Designing a nanobody against the methanesulfonate monooxygenase ferredoxin subunit

The target is the bacterial methanesulfonate monooxygenase ferredoxin subunit: MSWTYLCDAADVAPNSLKLVDANDIRVVVANYGSGFRAIPPICPHMEEPLDESGVIANCVLTCTKHLWAWNLISLELLGETEKPLKTYELKEEDGKLLAFIAEELTYDFEEEDDMDDDFFSKS

The starting nanobody, numbered sequentially along its chain: EVQLVESGGGLVQPGGSLTLSCAASGFTIYGRHIAWYRQAPGKKRELVAFILADDFLFYMDSVKGRFTISRDNAKNSVYLQMNSLRAEDTAVYYCAARTGRGGILSWGQGTLVTVSS

In silico complex, binder last:
């Protein structure tokens, strides 16, 4: 079975993110008040740790480095956010949060985050 | 050309108020994520507040209740009203917007706020 214990639901305050280890896989648990998400620990844009740079309000997760934002209920991309969040399937049993983890979810990052597009755009 | 120009910084005593302005050109602020960041000497740049495309507002705990972010689409400008200023609010304040390619922020040049007697 690939259902893996993450943490107790009570350990993650509303509008908070918690980094947990689940069998050597790092997962961020997001409590958006009316529910939870289990997501990879870094922002899809760049390798920003979401437990440090992410904030939650009104069911929206925002990475504060570049203001990428997602609705945590619908997973809709907000504003000019360009990549979706990947999520682990999550369930709550007896106050425990579990995620279905078949493999670690990761993002592909291209070198454009090191490029200064402003140089190219200003030509 | 995308530009953000901050103004309104200055020297103010503790307990005082300032209004920062961020004038945008080359793009419309309507429908954009806009934020204020600040950087104190020797510290990392930190978020202060943001306003999302749907006018959702967020404030860091250190400024909640004292600062107000707003936008005026007709003037293509974003504001930061700063009240009850404290010495720890001393910093260069930057306006930033999601307008760049590759998902990066466009930044203003900053405006200095000094809170000191």

All structures and binding effects here are computed predictions, so experiments might show something different.

Step 1. The swap R98L, in the binder's CDR3, is predicted to weaken binding greatly. The arginine hydrogen-bonds to the backbone of target H66 and E80 and lies against these residues, L67 and W68. With leucine, no reliable pose emerges. Its side chain cannot form hydrogen bonds, which suggests that this site needs a polar group.

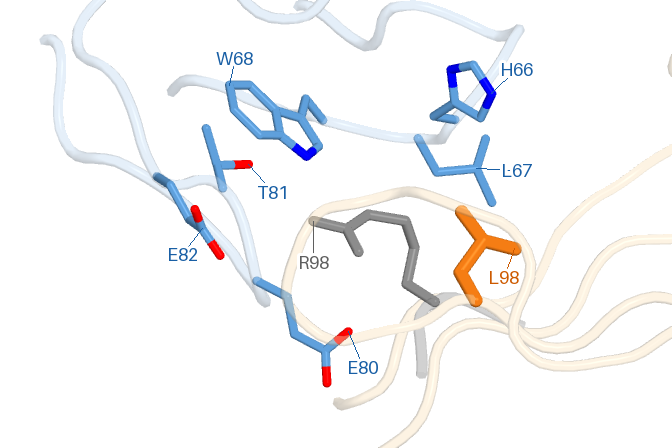
R98L near target H66, L67, W68 and E80, with the old side chain in gray, the new one in orange and target residues in blue. Throughout, dashed lines are the polar contacts of just the one model drawn; the text counts only contacts that most of the models share.

Step 2. With L105E, also made in CDR3 of the starting design, predicted affinity decreases sharply. The leucine rests against target H66 and L67, whereas the glutamate variant cannot be placed with confidence. Burying a charge beside the target's leucine is probably costly.

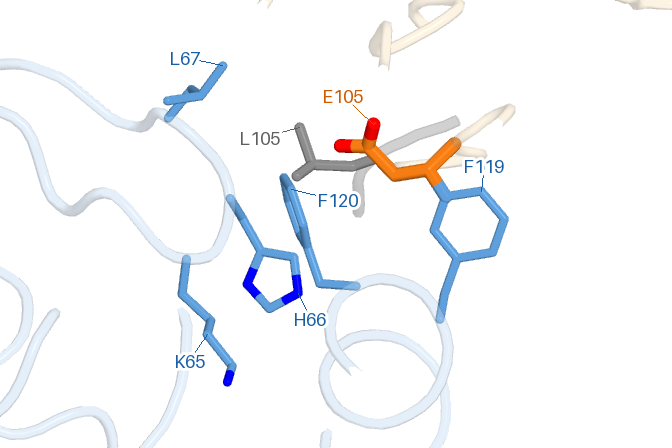
L105E beside target K65, H66 and L67.

Step 3. Together, H33N in CDR1 and R98Q in CDR3 are predicted to strengthen binding, giving a new best design so far. Binder N33 preserves the histidine's hydrogen bond to the target L67 backbone but gives up contact with G79. Binder Q98 still bonds to the backbone of target H66 and touches E80, although the arginine's other contacts are absent in this model. A positive charge at 98 thus seems unnecessary, but neither swap can be credited alone.

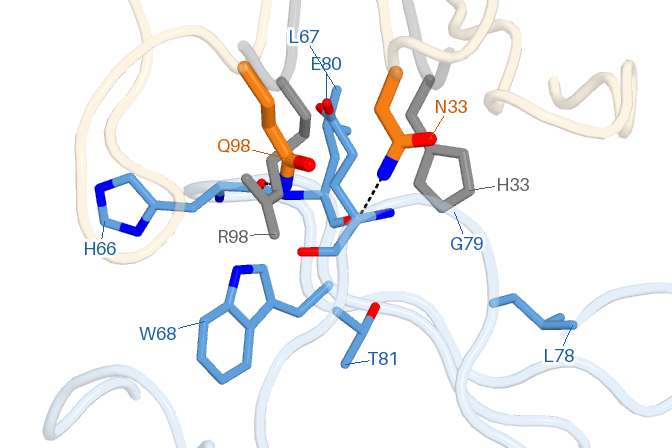
H33N and R98Q with target H66, L67, G79 and E80.

Step 4. N33I leaves predicted affinity about the same, so asparagine stays. Isoleucine touches target L67 without bonding to its backbone, and the pose shifts. Nonpolar contact in the adjusted pose may make up for the missing hydrogen bond.

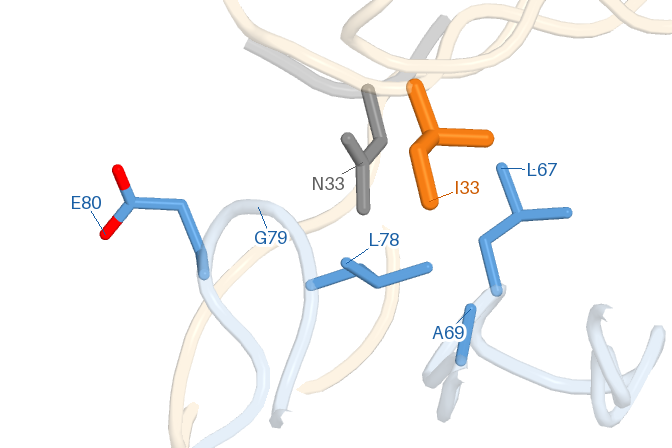
N33I near target L67, A69 and L78.

Step 5. The pairing of N33K with F58I, in CDR2, underperforms in silico. Lysine bonds to the backbone of target L78 as well as L67, while isoleucine holds on to target A57 but loses V55, which binder M60 now touches. Binder R32 also loses its salt bridge to target E80, and binder A35 parts from target L67. Either swap could be responsible, and neither is kept.

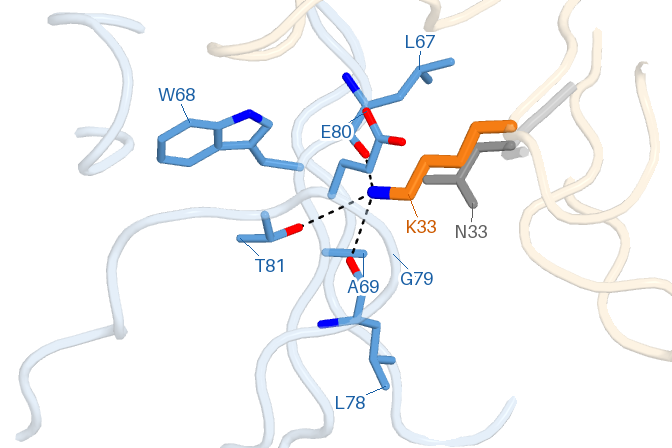
N33K among target L67, L78 and E80.

Step 6. The calculation is indifferent to R32I in CDR1, and arginine remains. Isoleucine still touches target E80 but cannot form the salt bridge. That charge pair apparently adds little, as is common where water competes for both partners.

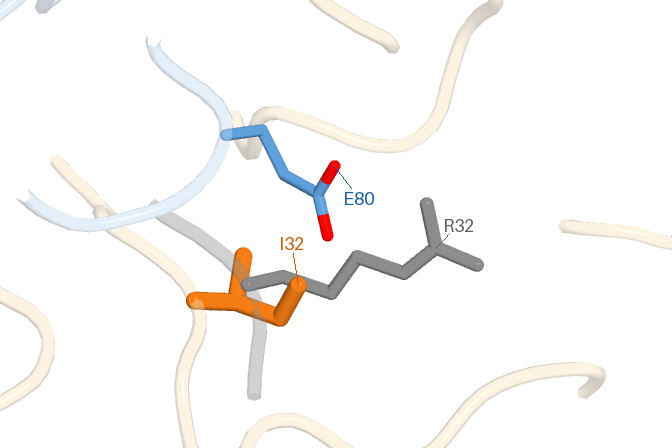
R32I beside target E80.

Step 7. Predicted binding is essentially unchanged by L57I in CDR2, which is not carried forward. Neither side chain makes a lasting contact with the target, so rearranging its branches presumably goes unnoticed at the interface.

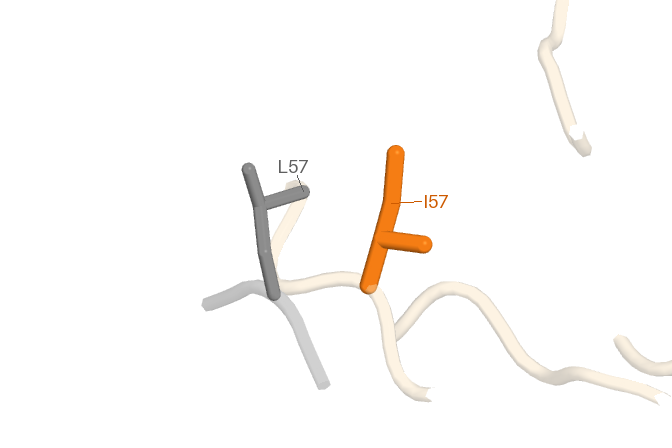
L57I, with no target residue near enough to draw.

Step 8. Combining F50L in CDR2 with G103Q in CDR3 performs about as well in silico as the best design so far. Of the phenylalanine's target partners, V55, T62 and L67, the smaller leucine reaches only T62. Binder position 103 trades a backbone hydrogen bond to target E82 for a bond to H45. The pose shifts, bringing binder L52, G102 and I104 to target A69, W68 and H66, respectively. Gains may offset losses, and neither swap is kept.

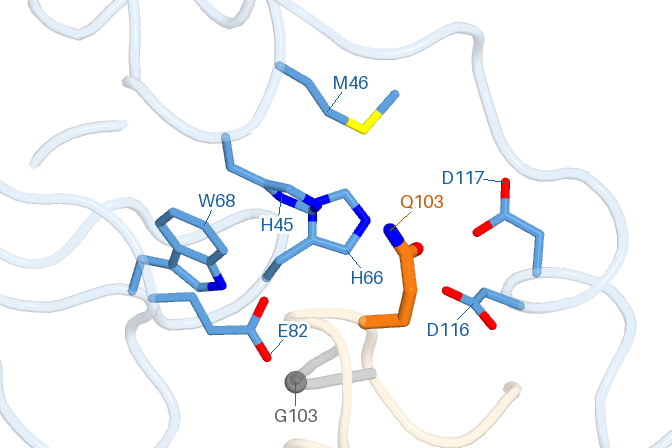
G103Q near target H45, W68 and E82.

Step 9. G103S has no appreciable effect on predicted affinity, so glycine stays. The residue's backbone hydrogen bond moves from target E82 to H45, and the backbone of binder G100 gains one to target E80. The loop seems to have alternative arrangements of similar worth.

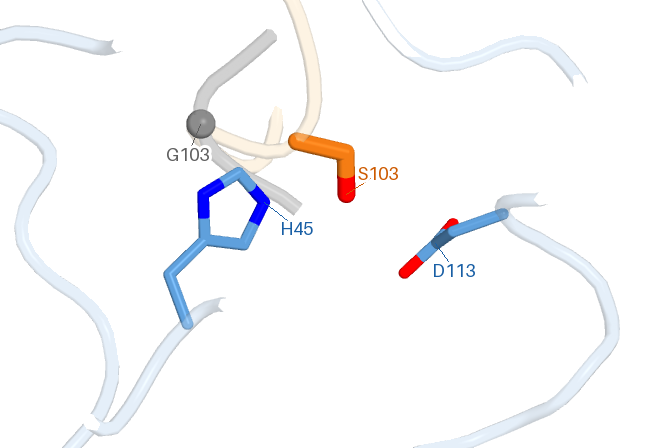
G103S near target H45 and D113, with the old binder overlaid on the new pose.

Step 10. G102R, in CDR3, is predicted to boost binding and joins the best design so far. The backbone hydrogen bond to target H45 persists, and the new side chain forms salt bridges with target E110 and D113. Arginine suits this acidic stretch, but replacing a flexible glycine may also steady the loop, and this step cannot separate the two effects.

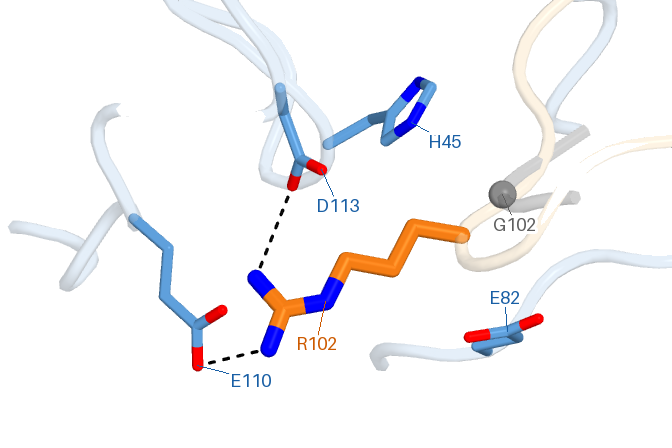
G102R with target H45, E110 and D113.

Step 11. Predicted affinity increases greatly with F56T in CDR2, and the swap is carried forward. The phenylalanine, by this stage, touches only target V60. Threonine sits against target A57 and N58 and hydrogen-bonds to N58. Elsewhere, binder F50 gains target V55, binder L52 gains target V60, and binder N33 leaves target E80 to bond with the L78 backbone, while binder A53 loses target G79. A small polar residue plausibly lets CDR2 settle more closely onto the target's strands.

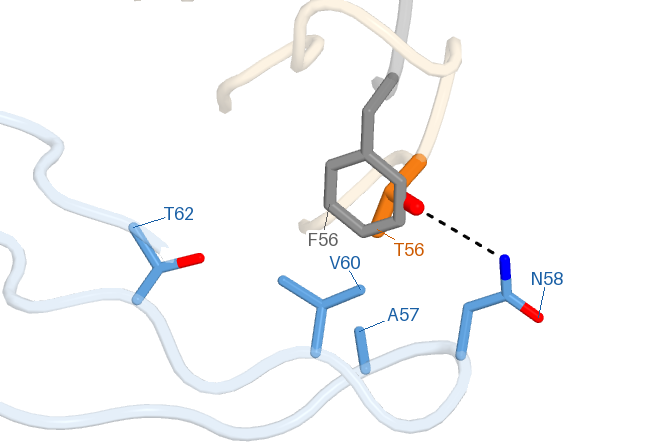
F56T beside target A57, N58 and V60.

Step 12. R102N is neither favored nor disfavored by the calculation, so arginine stays. Asparagine loses the salt bridge to target D113 but preserves the bonds from its own backbone to target H45 and E82. The gain in step 10 may therefore owe more to replacing glycine than to adding charge.

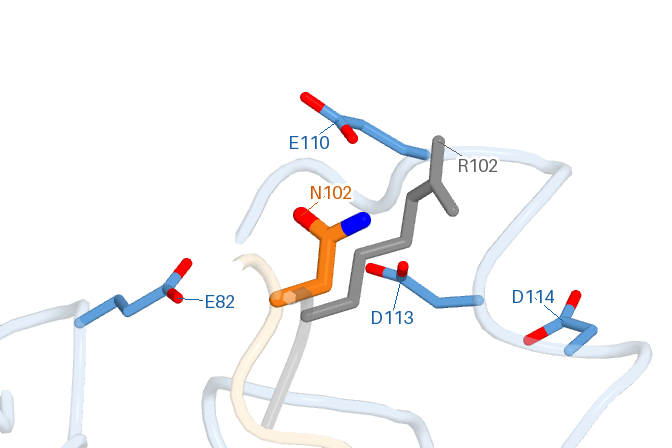
R102N near target E82, E110 and D113.

Step 13. S106G, in CDR3, is predicted to diminish binding. Neither residue has a stable target contact, yet the pose shifts. Binder Q98 loses its bond to the target H66 backbone while gaining W68 and T81, and the backbone of binder R102 releases target H45 and E82. Glycine may loosen the loop that positions these residues.

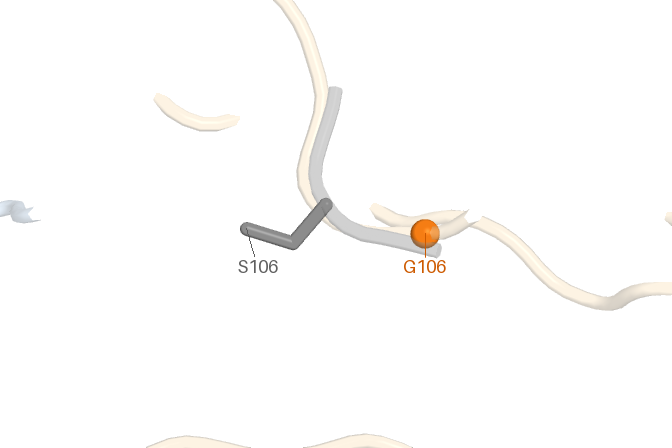
S106G, with the old binder overlaid on the new pose and no target residue near enough to draw.

Step 14. With S106A, predicted affinity holds roughly steady, and serine is retained. Alanine likewise has no lasting contact with the target, though some interactions elsewhere lapse, including the salt bridge from binder R102 to target D113. The serine hydroxyl appears dispensable, which supports flexibility as the trouble with glycine.

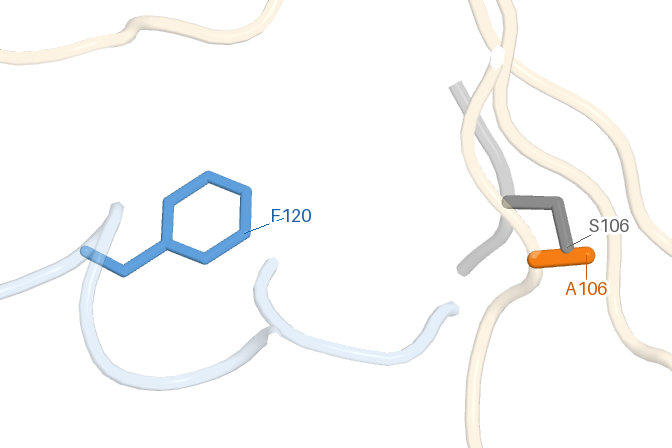
S106A with target F120.

Step 15. The calculation disfavors F50Y. Tyrosine covers target V55, T62 and L67 just as phenylalanine does and adds a hydrogen bond to T62. Elsewhere, binder T56 gains target V60 and binder I104 loses target M115. These contacts do not clearly explain the result, though stripping water from the hydroxyl may cost more than its bond repays.

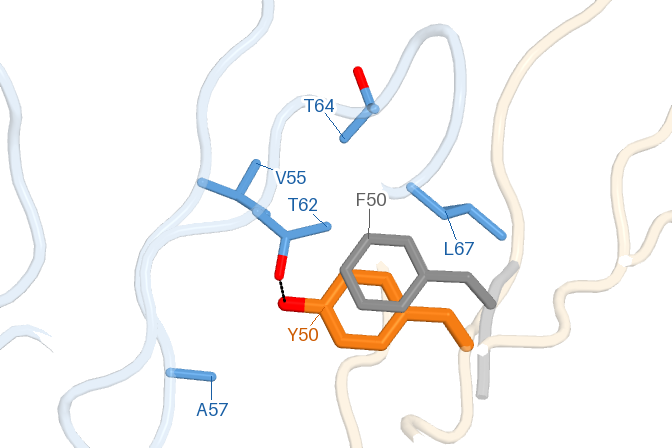
F50Y against target V55, T62 and L67.

Step 16. Made together in CDR2, T56Y and L57F are predicted to weaken binding substantially. Tyrosine exchanges the hydrogen bond to target N58 for one to the A57 backbone and leans on N58 and V60. Binder position 57, which only grazed target A57, now has no persistent partner. Binder N33 and D54 both lose target L78. A ring at 56 may undo the fit gained in step 11, although the swaps are not tested separately.

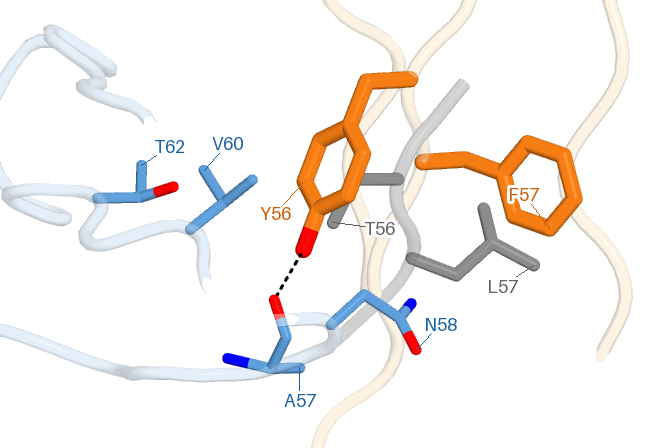
T56Y and L57F near target A57, N58 and V60.

Step 17. R102Y performs on a par with the best design so far in silico and is not adopted. Tyrosine keeps the backbone bond to target H45, loses E82 and D113, and meets M115. Arginine, asparagine and tyrosine all fare similarly, again suggesting that charge matters little here.

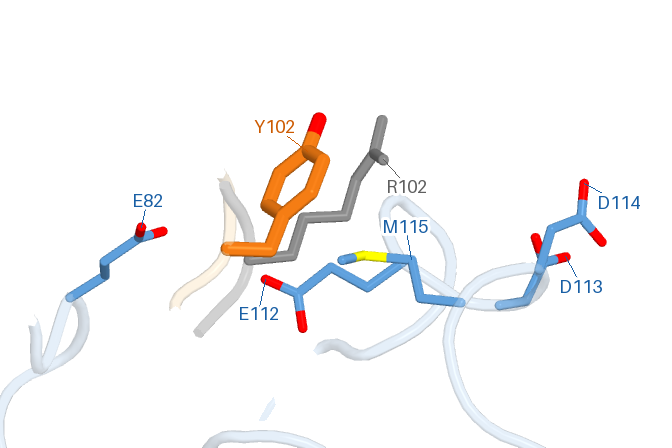
R102Y near target E82, D113 and M115.

Step 18. With N33Y, predicted affinity decreases steeply. The ring touches target L67, A69, L78 and G79, but the hydrogen bonds to the L67 and L78 backbone disappear. Binder R32, F50 and D54 also lose target E80, L67 and L78, respectively. Since isoleucine was tolerated without such bonds, the likelier cause is bulk that displaces neighboring contacts.

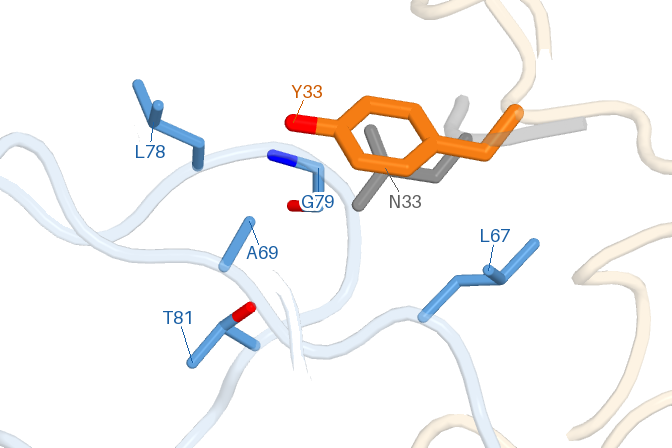
N33Y among target L67, A69, L78 and G79.

Step 19. I104Y, in CDR3, makes little difference to predicted binding, and isoleucine stays. Tyrosine adds target H45 and M46 to the existing contact with M115, while the backbone of binder R102 loses its bond to target E82. The wider contact may merely balance that loss.

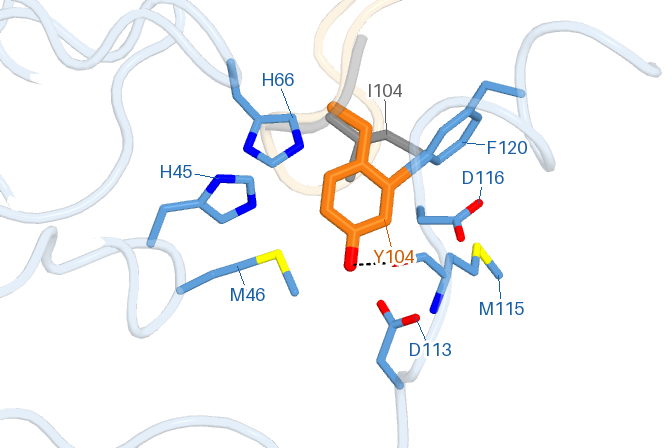
I104Y beside target H45, M46 and M115.

The best design overall carries H33N, F56T, R98Q and G102R, and far outperforms the starting nanobody in silico: EVQLVESGGGLVQPGGSLTLSCAASGFTIYGRNIAWYRQAPGKKRELVAFILADDTLFYMDSVKGRFTISRDNAKNSVYLQMNSLRAEDTAVYYCAAQTGRRGILSWGQGTLVTVSS

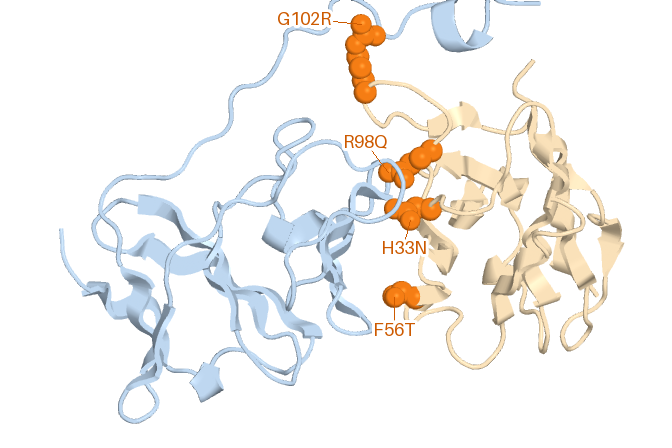
The whole final complex, with the target in pale blue, the binder in pale orange and side chains that differ from the start as orange spheres.

The predictions favor a binder that surrounds target L67 with nonpolar side chains and offers hydrogen bonds to the nearby backbone. Binder A35, F50 and L105 supply the nonpolar cover, which L52 and F58 extend over target V60, V55 and A57. Binder N33 bonds to the backbone of target L67 and L78, and binder Q98 to that of target H66, L67 and E80. The binder's framework residues Y37 and L47 meet target T64, though neither is varied here.

The clearest gain comes from a small polar residue at binder position 56, where threonine bonds to target N58. The calculations also favor a compact side chain at binder position 33, a hydrogen-bonding one at 98, and something other than glycine at 102, whose backbone engages target H45. Binder positions 32, 103 and 104 accept the alternatives tried.

The predictions argue against tyrosine at binder positions 33 and 50, leucine at 98, glutamate at 105, glycine at 106 and probably any large ring at 56. Added contacts are no guarantee of higher predicted affinity, especially when a larger side chain costs its neighbors their hold on the target.